Side-chain swaps in a nanobody against a Bacillaceae DUF5082 protein

The starting design was a nanobody (VHH) modelled against a helical stretch of a DUF5082 domain-containing protein from Bacillaceae.

Target sequence: MLYILFAYLYERLREKQEHLVRLKTCKTKLEGSQDEFMSYERMSREPALTVETWHGKWATEFEDIRNNGILMQYKQLAYQQLNNSITAVEAAIVDTKLEIENIKNQIEAAEDRERRKREKARQQ

Starting nanobody: EVQLVESGGGQVETGGSLRLSCQASGSTIRKYNMAWFRQRPGKEREFVATILGGRGNPTYGSSVKGRFTISRDNAKSTVYLQMNSLKPEDTAVYYCYASRRGNPSWGQGTQVTVSS

Folding the sequences together gives this model.
Amino acid sequence: MLYILFAYLYERLREKQEHLVRLKTCKTKLEGSQDEFMSYERMSREPALTVETWHGKWATEFEDIRNNGILMQYKQLAYQQLNNSITAVEAAIVDTKLEIENIKNQIEAAEDRERRKREKARQQ
Amino acid sequence: EVQLVESGGGQVETGGSLRLSCQASGSTIRKYNMAWFRQRPGKEREFVATILGGRGNPTYGSSVKGRFTISRDNAKSTVYLQMNSLKPEDTAVYYCYASRRGNPSWGQGTQVTVSS
């Protein structure tokens, strides 16, 4: 009946609004993970302050050549996956906002219809 | 994957009308969520109007309801925004948005300026 329709629409609205909050939280966590990832990359690129013995110096240079090649490819892949995930979450946020506006419109239409029915009943 | 190009922006006096067009290329738009957003000076991008994919009815932001009309021409892969009774507060860059299956596209925007 009418109560069931309004309960359904408001429940859908509540669910979408909660989903939006979760998506925004997810975006914030992904952006935080990206910032941490970039911080680790800067630290791995600043070994110049390392005070190593002669043996450690050669080991560091060899590790830098090997690890920077493989690490750079790994970092590029991981960074791209993070960016893709952030982009997907951003699109989901926009789409969820559009759905919320659509549900609000359905609620308004239902309220207007009920108001007109009440006005007509008062006029007989 | 779909590419969007807006047109029809410009300068108009208060009370005037403009019609924005958003031409999509690379795919048909029938099942896309299509929308218009705008960014007023110094403000965040805000929702203006949408037609969700399939048989979705148009939905409008409260500040434009009754004055703006969104429509879709699937044969021309074009979405329109008819803007009537324009006010200075409608001055903004207007962006077309399309998405399907989580794949969004944005146009580069078209400037609308409403003078007093």
């Amino acid at each position: 009946m009418l109560y069931i329709l309004f309960a359904y629409l408001y429940e859908r609205l509540r669910e979408k609004q909660e989903h939006l909050v979760r998506l925004k939280t997810c975006k914030t966590k992904l952006e935080g993970s990206q910032d941490e990832f970039m911080s680790y990359e800067r630290m791995s690129r600043e070994p110049a302050l390392t005070v190593e013995t002669w043996h450690g110096k050669w080991a560091t240079e060899f590790e830098d050549i090997r690890n920077n090649g493989i690490l750079m490819q790994y970092k590029q892949l991981a960074y791209q996956q993070l960016n893709n995930s952030i982009t997907a979450v951003e699109a989901a946020i926009v789409d969820t906002k559009l759905e919320i506006e659509n549900i609000k419109n359905q609620i308004e239409a239902a309220e207007d219809r009920e108001r007109r029915k009440r006005e007509k009943a008062r006029q007989q | 994957e779909v590419q969007l190009v807006e047109s029809g922006g410009g300068q108009v006096e208060t009370g005037g009308s403009l019609r924005l067009s958003c031409q999509a290329s690379g795919s048909t738009i029938r099942k896309y969520n299509m929308a218009w957003f705008r960014q007023r000076p110094g403000k965040e991008r805000e929702f203006v109007a949408t037609i969700l994919g399939g048989r979705g009815n148009p939905t409008y932001g409260s500040s434009v309801k009754g004055r703006f009309t969104i429509s879709r021409d699937n044969a021309k892969s074009t979405v329109y925004l008819q803007m009537n009774s324009l006010k200075p507060e409608d001055t903004a860059v207007y962006y077309c948005y399309a998405s399907r299956r989580g794949n969004p596209s944005w146009g580069q925007g078209t400037q609308v300026t409403v003078s007093s």

Numbering was sequential along each chain, not by an antibody scheme. Nanobody Ala35, Phe37, Phe47, Thr50, Leu52 and Tyr97 surrounded target Leu98, while Phe37, Tyr97 and Trp106 covered target Val94. In CDR3, Tyr97 and Ser99 hydrogen-bonded to target Asp95, and Pro104 rested on target Ala91. Farther along, Thr59 of CDR2 hydrogen-bonded to target Asn102, and framework Lys65 formed a salt bridge with target Glu108.

All structures and binding changes were computed, not measured. Each mutant was made from the best nanobody so far, called the parent.

1. Gly102Leu was predicted to be beneficial. The CDR3 glycine had only grazed target Ala91, whereas leucine settled against target Ala92. Alanine leaves room on a helix for a larger nonpolar partner, and covering that patch probably supplied the gain. This mutant became the parent.

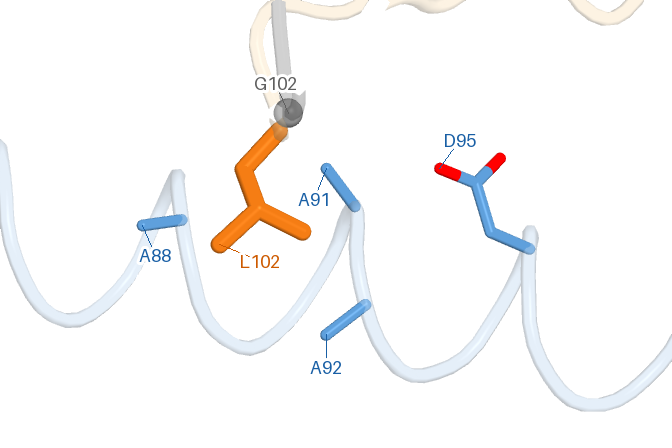
Gly102Leu near target Ala88, Ala91, Ala92 and Asp95, with the old residue in gray, the new in orange and the target's residues in blue. Here and below, any dashes link polar atoms that lie close in one sampled model; some don't hold up in repeat predictions, and the text doesn't count them.

2. Lys31Thr + Arg101Tyr + Leu102Gly was computed to be unfavorable. Nanobody positions 31 and 101 had no lasting contact with the target before or after. The return to glycine gave up the packing against target Ala92, the likeliest cause of the loss, and the parent kept its leucine.

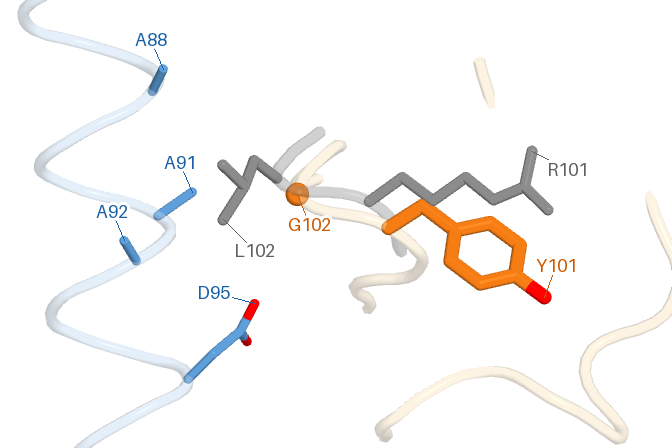
Leu102Gly and Arg101Tyr, with target Ala88, Ala91, Ala92 and Asp95.

3. Ala35Arg + Thr59Tyr + Pro104Tyr was predicted to be strongly deleterious, and the mutant could not be placed reliably on the target. In the parent, Ala35 met target Leu98, Thr59 bonded to target Asn102, and Pro104 lay against target Thr87 and Ala91. All three replacements were much larger, so crowding was plausible, though no single swap could be blamed.

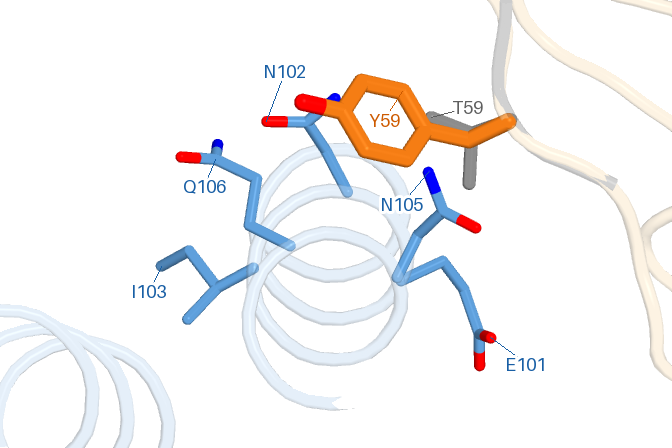
Thr59Tyr laid onto the parent's pose, near target Glu101, Asn102 and Asn105.

4. Asn33Lys + Ala35Ile + Thr50Phe was predicted to diminish binding sharply, leaving no trustworthy binding geometry. Asn33 in CDR1 had only brushed target Asp95, but nanobody Ala35 and Thr50 both touched target Leu98. Enlarging them together may have filled the space that this leucine needed.

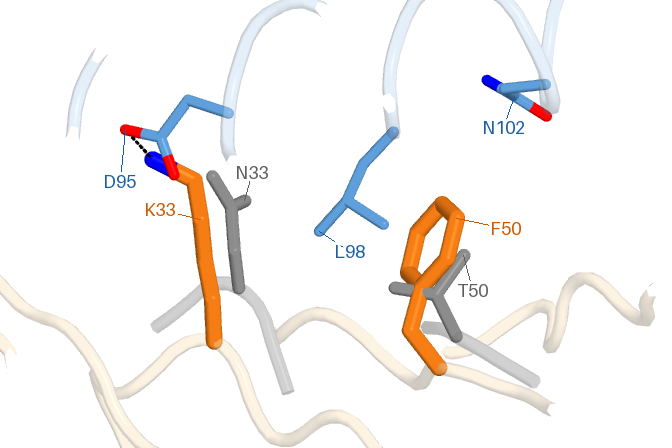
Asn33Lys and Thr50Phe, with target Asp95, Leu98 and Asn102.

5. Asn33Leu + Ala35Ser + Leu52Met was computed to be highly unfavorable. The parent's Ala35 and Leu52 flanked target Leu98, with Leu52 also reaching target Glu99 and Asn102. A hydroxyl in that nonpolar pocket, or a leucine beside target Asp95, could have been costly, but the mutant's position was too uncertain to tell.

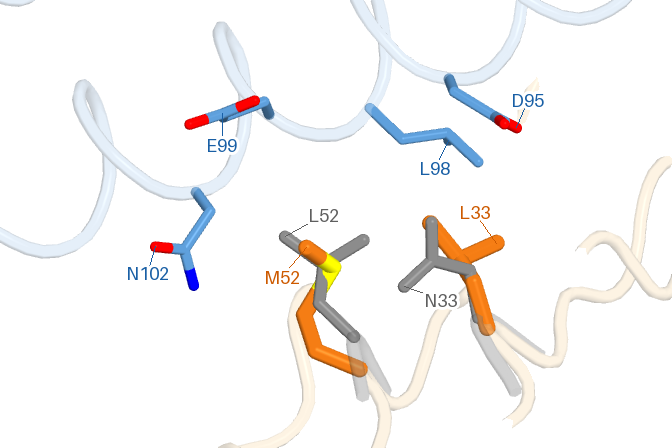
Leu52Met and Asn33Leu, with target Asp95, Leu98, Glu99 and Asn102.

6. Leu52Phe was predicted to be deleterious. The new CDR2 ring met target Leu98, Glu99 and Asn102, just as leucine had, so the contacts did not explain the loss. A flat, bulkier side chain may simply have fitted this surface less well.

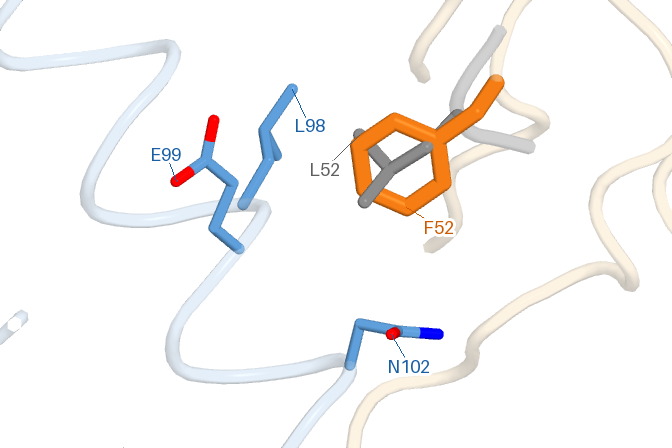
Leu52Phe beside target Leu98, Glu99 and Asn102.

7. Asn33Gly + Asn57Arg + Tyr97Arg was predicted to diminish binding greatly, and no dependable complex emerged. Both nanobody asparagines had been marginal contacts, whereas Tyr97 had covered target Val94 and Leu98 while bonding to Asp95. Arginine could in principle pair with that aspartate, but it was probably a poor substitute for the ring over the nonpolar residues.

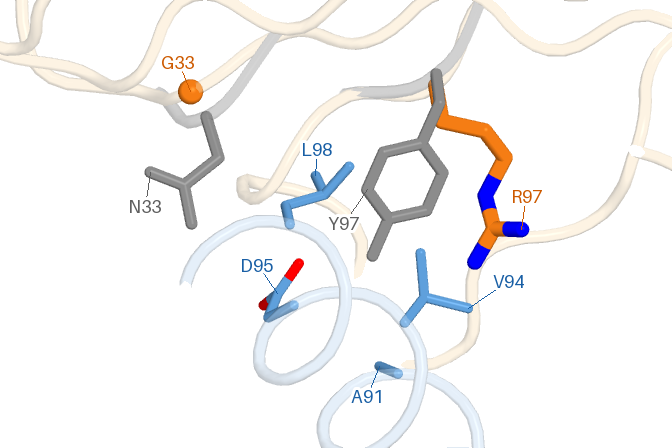
Tyr97Arg and Asn33Gly laid onto the parent's pose, with target Ala91, Val94, Asp95 and Leu98.

8. Pro58Ile was computed to be unfavorable. Either residue at this CDR2 position only skimmed target Asn105, but nanobody Leu52 lost its contact with target Glu99. Proline restricts the backbone, so it may have helped by holding the loop in shape for its neighbors.

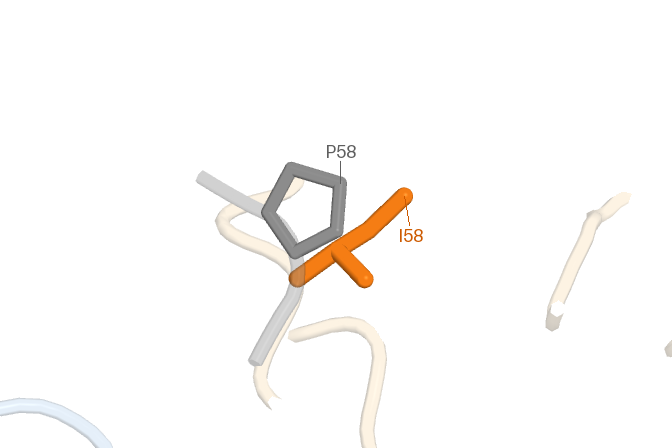
Pro58Ile, with no target residue near enough to be drawn.

9. Ala35Leu, on its own, was predicted to be severely deleterious. The CDR1 alanine had sat against target Leu98, and with leucine there the nanobody found no convincing placement. Since both side chains are nonpolar, size was the likely problem. Added bulk here might also have been enough to account for mutants 3 and 4.

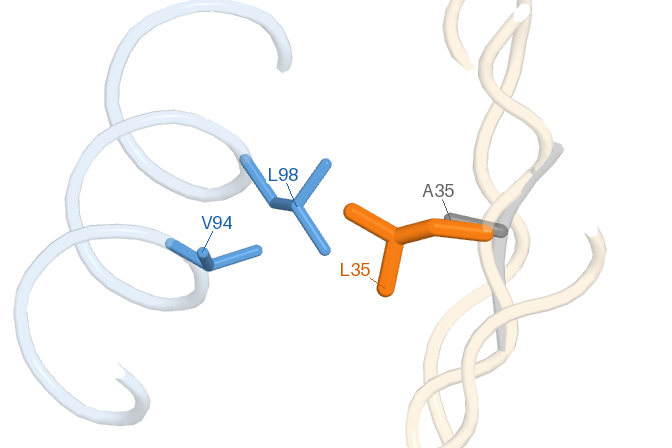
Ala35Leu laid onto the parent's pose, beside target Val94 and Leu98.

10. Asn33Ser + Tyr97Met + Ser99Glu was computed to be very unfavorable, with the binding mode left unresolved. The swaps removed both CDR3 hydroxyls that had bonded to target Asp95. They also introduced a negative charge where it would probably repel that aspartate, although these effects could not be separated.

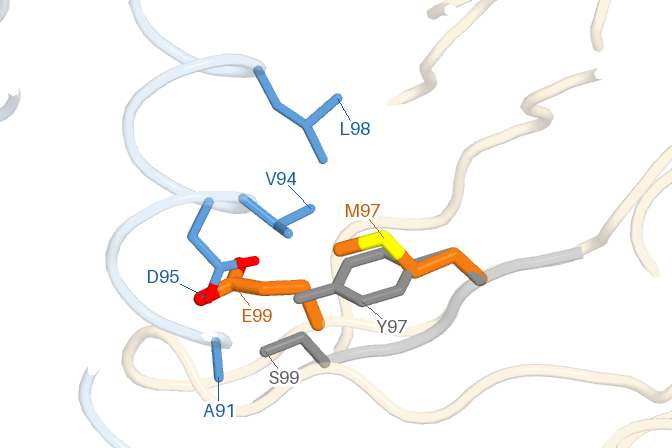
Tyr97Met and Ser99Glu laid onto the parent's pose, with target Ala91, Val94, Asp95 and Leu98.

11. Leu52Phe + Asn57Thr + Leu102Gly was predicted to diminish binding substantially. Nanobody Phe52 kept leucine's partners, and Thr57 made only glancing contact with target Asn102 and Asn105. Nanobody Gly102 gave up target Ala92 and merely brushed Ala91 and Asp95. The first and last swaps had appeared in mutants 6 and 2, and their costs may have added up.

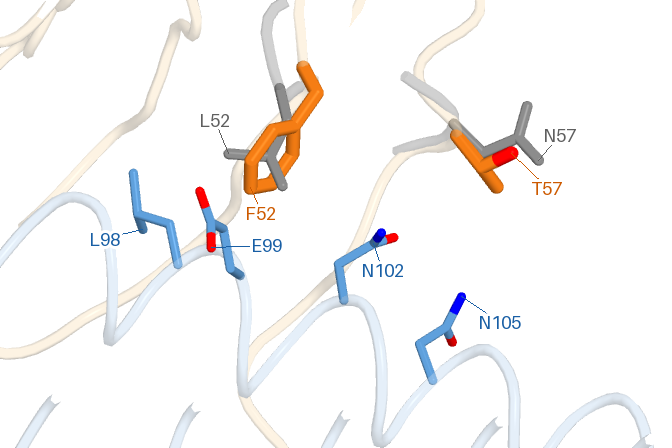
Leu52Phe and Asn57Thr, with target Leu98, Glu99, Asn102 and Asn105.

12. Pro58Phe + Thr59Ser + Tyr97Gly was predicted to be strongly deleterious and gave no reliable arrangement. Glycine removed the ring and hydroxyl that had engaged target Val94, Asp95 and Leu98. Serine kept a hydroxyl but lacked threonine's methyl group, and the CDR2 proline was gone again. Any of these could have contributed.

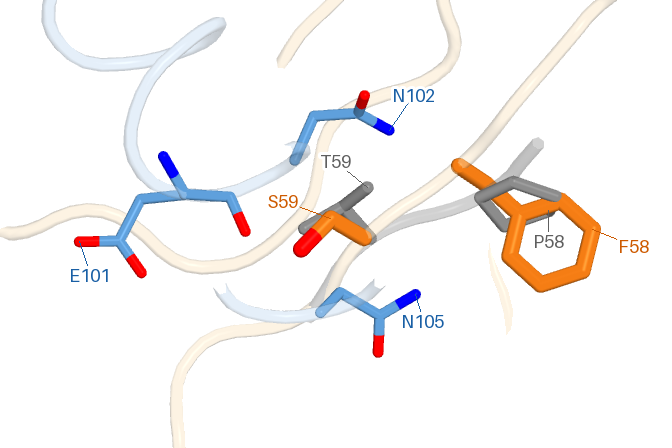
Thr59Ser and Pro58Phe laid onto the parent's pose, with target Glu101, Asn102 and Asn105.

13. The single swap Thr59His was computed to be highly unfavorable. Threonine had nestled among target Glu101, Asn102 and Asn105, hydrogen-bonding to Asn102, while the mutant could not be positioned with confidence. Histidine can also form hydrogen bonds, so the result suggested that this site needed a compact shape as well as polarity.

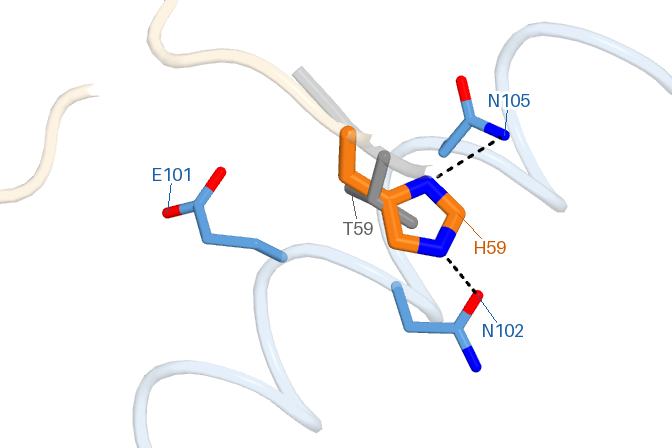
Thr59His, with target Glu101, Asn102 and Asn105.

14. Thr50Asn + Leu52Glu + Tyr97Phe was predicted to diminish binding steeply, and its new contacts could not be established. All three parent residues had touched target Leu98. The CDR2 swaps put more polar groups by that leucine, and phenylalanine lacked the hydroxyl for target Asp95. Both were plausible costs, but neither was isolated.

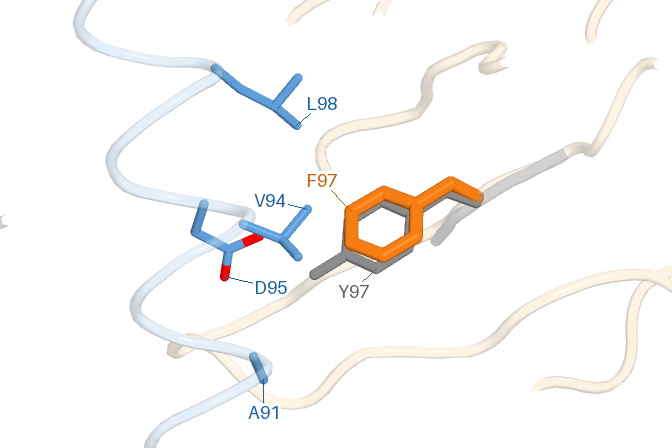
Tyr97Phe laid onto the parent's pose, with target Ala91, Val94, Asp95 and Leu98.

15. Asn33Val + Leu52Tyr + Leu102Val was predicted to be severely deleterious, again without a credible docked structure. Tyrosine repeated the aromatic bulk of mutant 6 near target Leu98, and the shorter CDR3 valine may have fallen short of target Ala92. The part played by nanobody position 33 remained unclear.

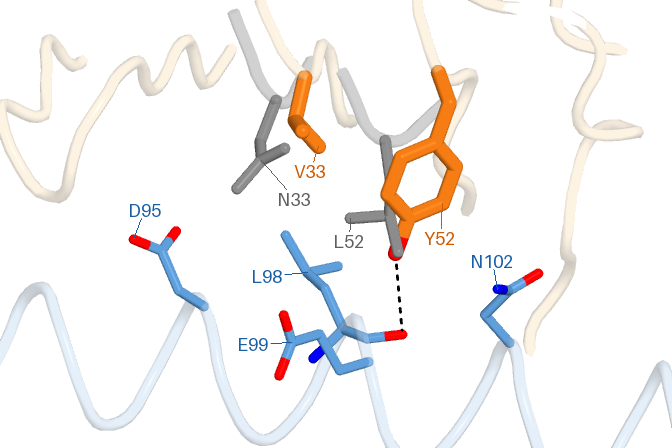
Leu52Tyr and Asn33Val, with target Asp95, Leu98, Glu99 and Asn102.

16. Arg55Asp + Asn103Val + Pro104Ala was predicted to boost binding. Nanobody positions 55 and 103 made no persistent target contact in either form. Ala104 kept proline's contact with target Ala91 but not Thr87, and nanobody Tyr97 gained a hydrogen bond to the backbone of target Ala91. CDR3 may have settled differently against the helix, though no one swap could be credited. All three were carried forward.

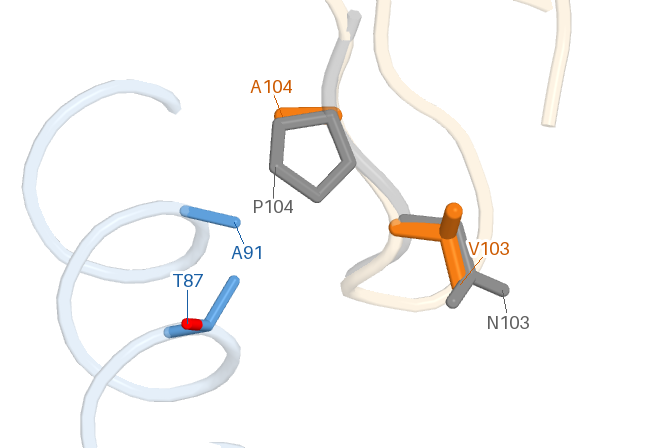
Pro104Ala and Asn103Val, with target Thr87 and Ala91.

Mutant 16 was the best design overall, carrying Arg55Asp + Gly102Leu + Asn103Val + Pro104Ala relative to the start. It was computed to be far more favorable than the starting nanobody, and its interface was predicted with moderate confidence. That interface also included a hydrogen bond from the backbone of nanobody Tyr60 to target Asn105.

Final nanobody: EVQLVESGGGQVETGGSLRLSCQASGSTIRKYNMAWFRQRPGKEREFVATILGGDGNPTYGSSVKGRFTISRDNAKSTVYLQMNSLKPEDTAVYYCYASRRLVASWGQGTQVTVSS

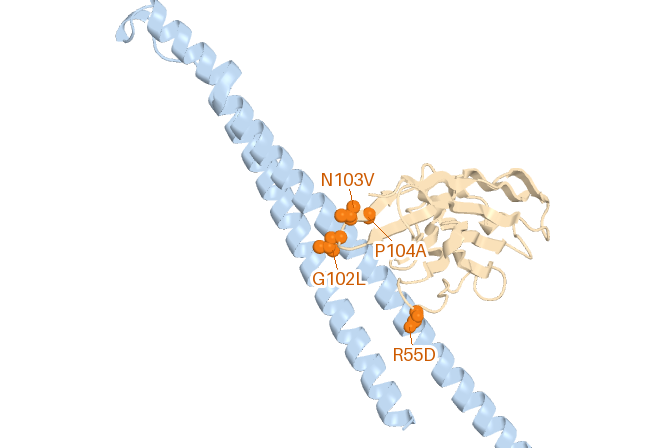
The whole final complex, with the target in pale blue, the nanobody in pale orange and the side chains that differ from the start as orange spheres.

The predictions favored a binder that enclosed target Val94 and Leu98 in a fitted, largely nonpolar pocket. In the nanobody this meant a small Ala35, Thr50 and an aliphatic Leu52, alongside the framework aromatics Phe37, Phe47 and Trp106, which were never varied. Polar contacts flanked the pocket: Tyr97 and Ser99 offered hydroxyls to target Asp95, a compact Thr59 bonded to target Asn102, and the untested Lys65 paired with target Glu108. Support for nanobody Thr50, Tyr97 and Ser99 came only from their contacts and from combined swaps.

The clearest predicted gain lay at the edge of the site, where a leucine at nanobody position 102 covered target Ala92, and a further gain came with Asp55, Val103 and Ala104 as a set. The predictions argued against extra bulk at nanobody positions 35, 52 and 59, against replacing Pro58, and against combinations that removed the hydroxyls facing target Asp95 or brought charge next to target Leu98.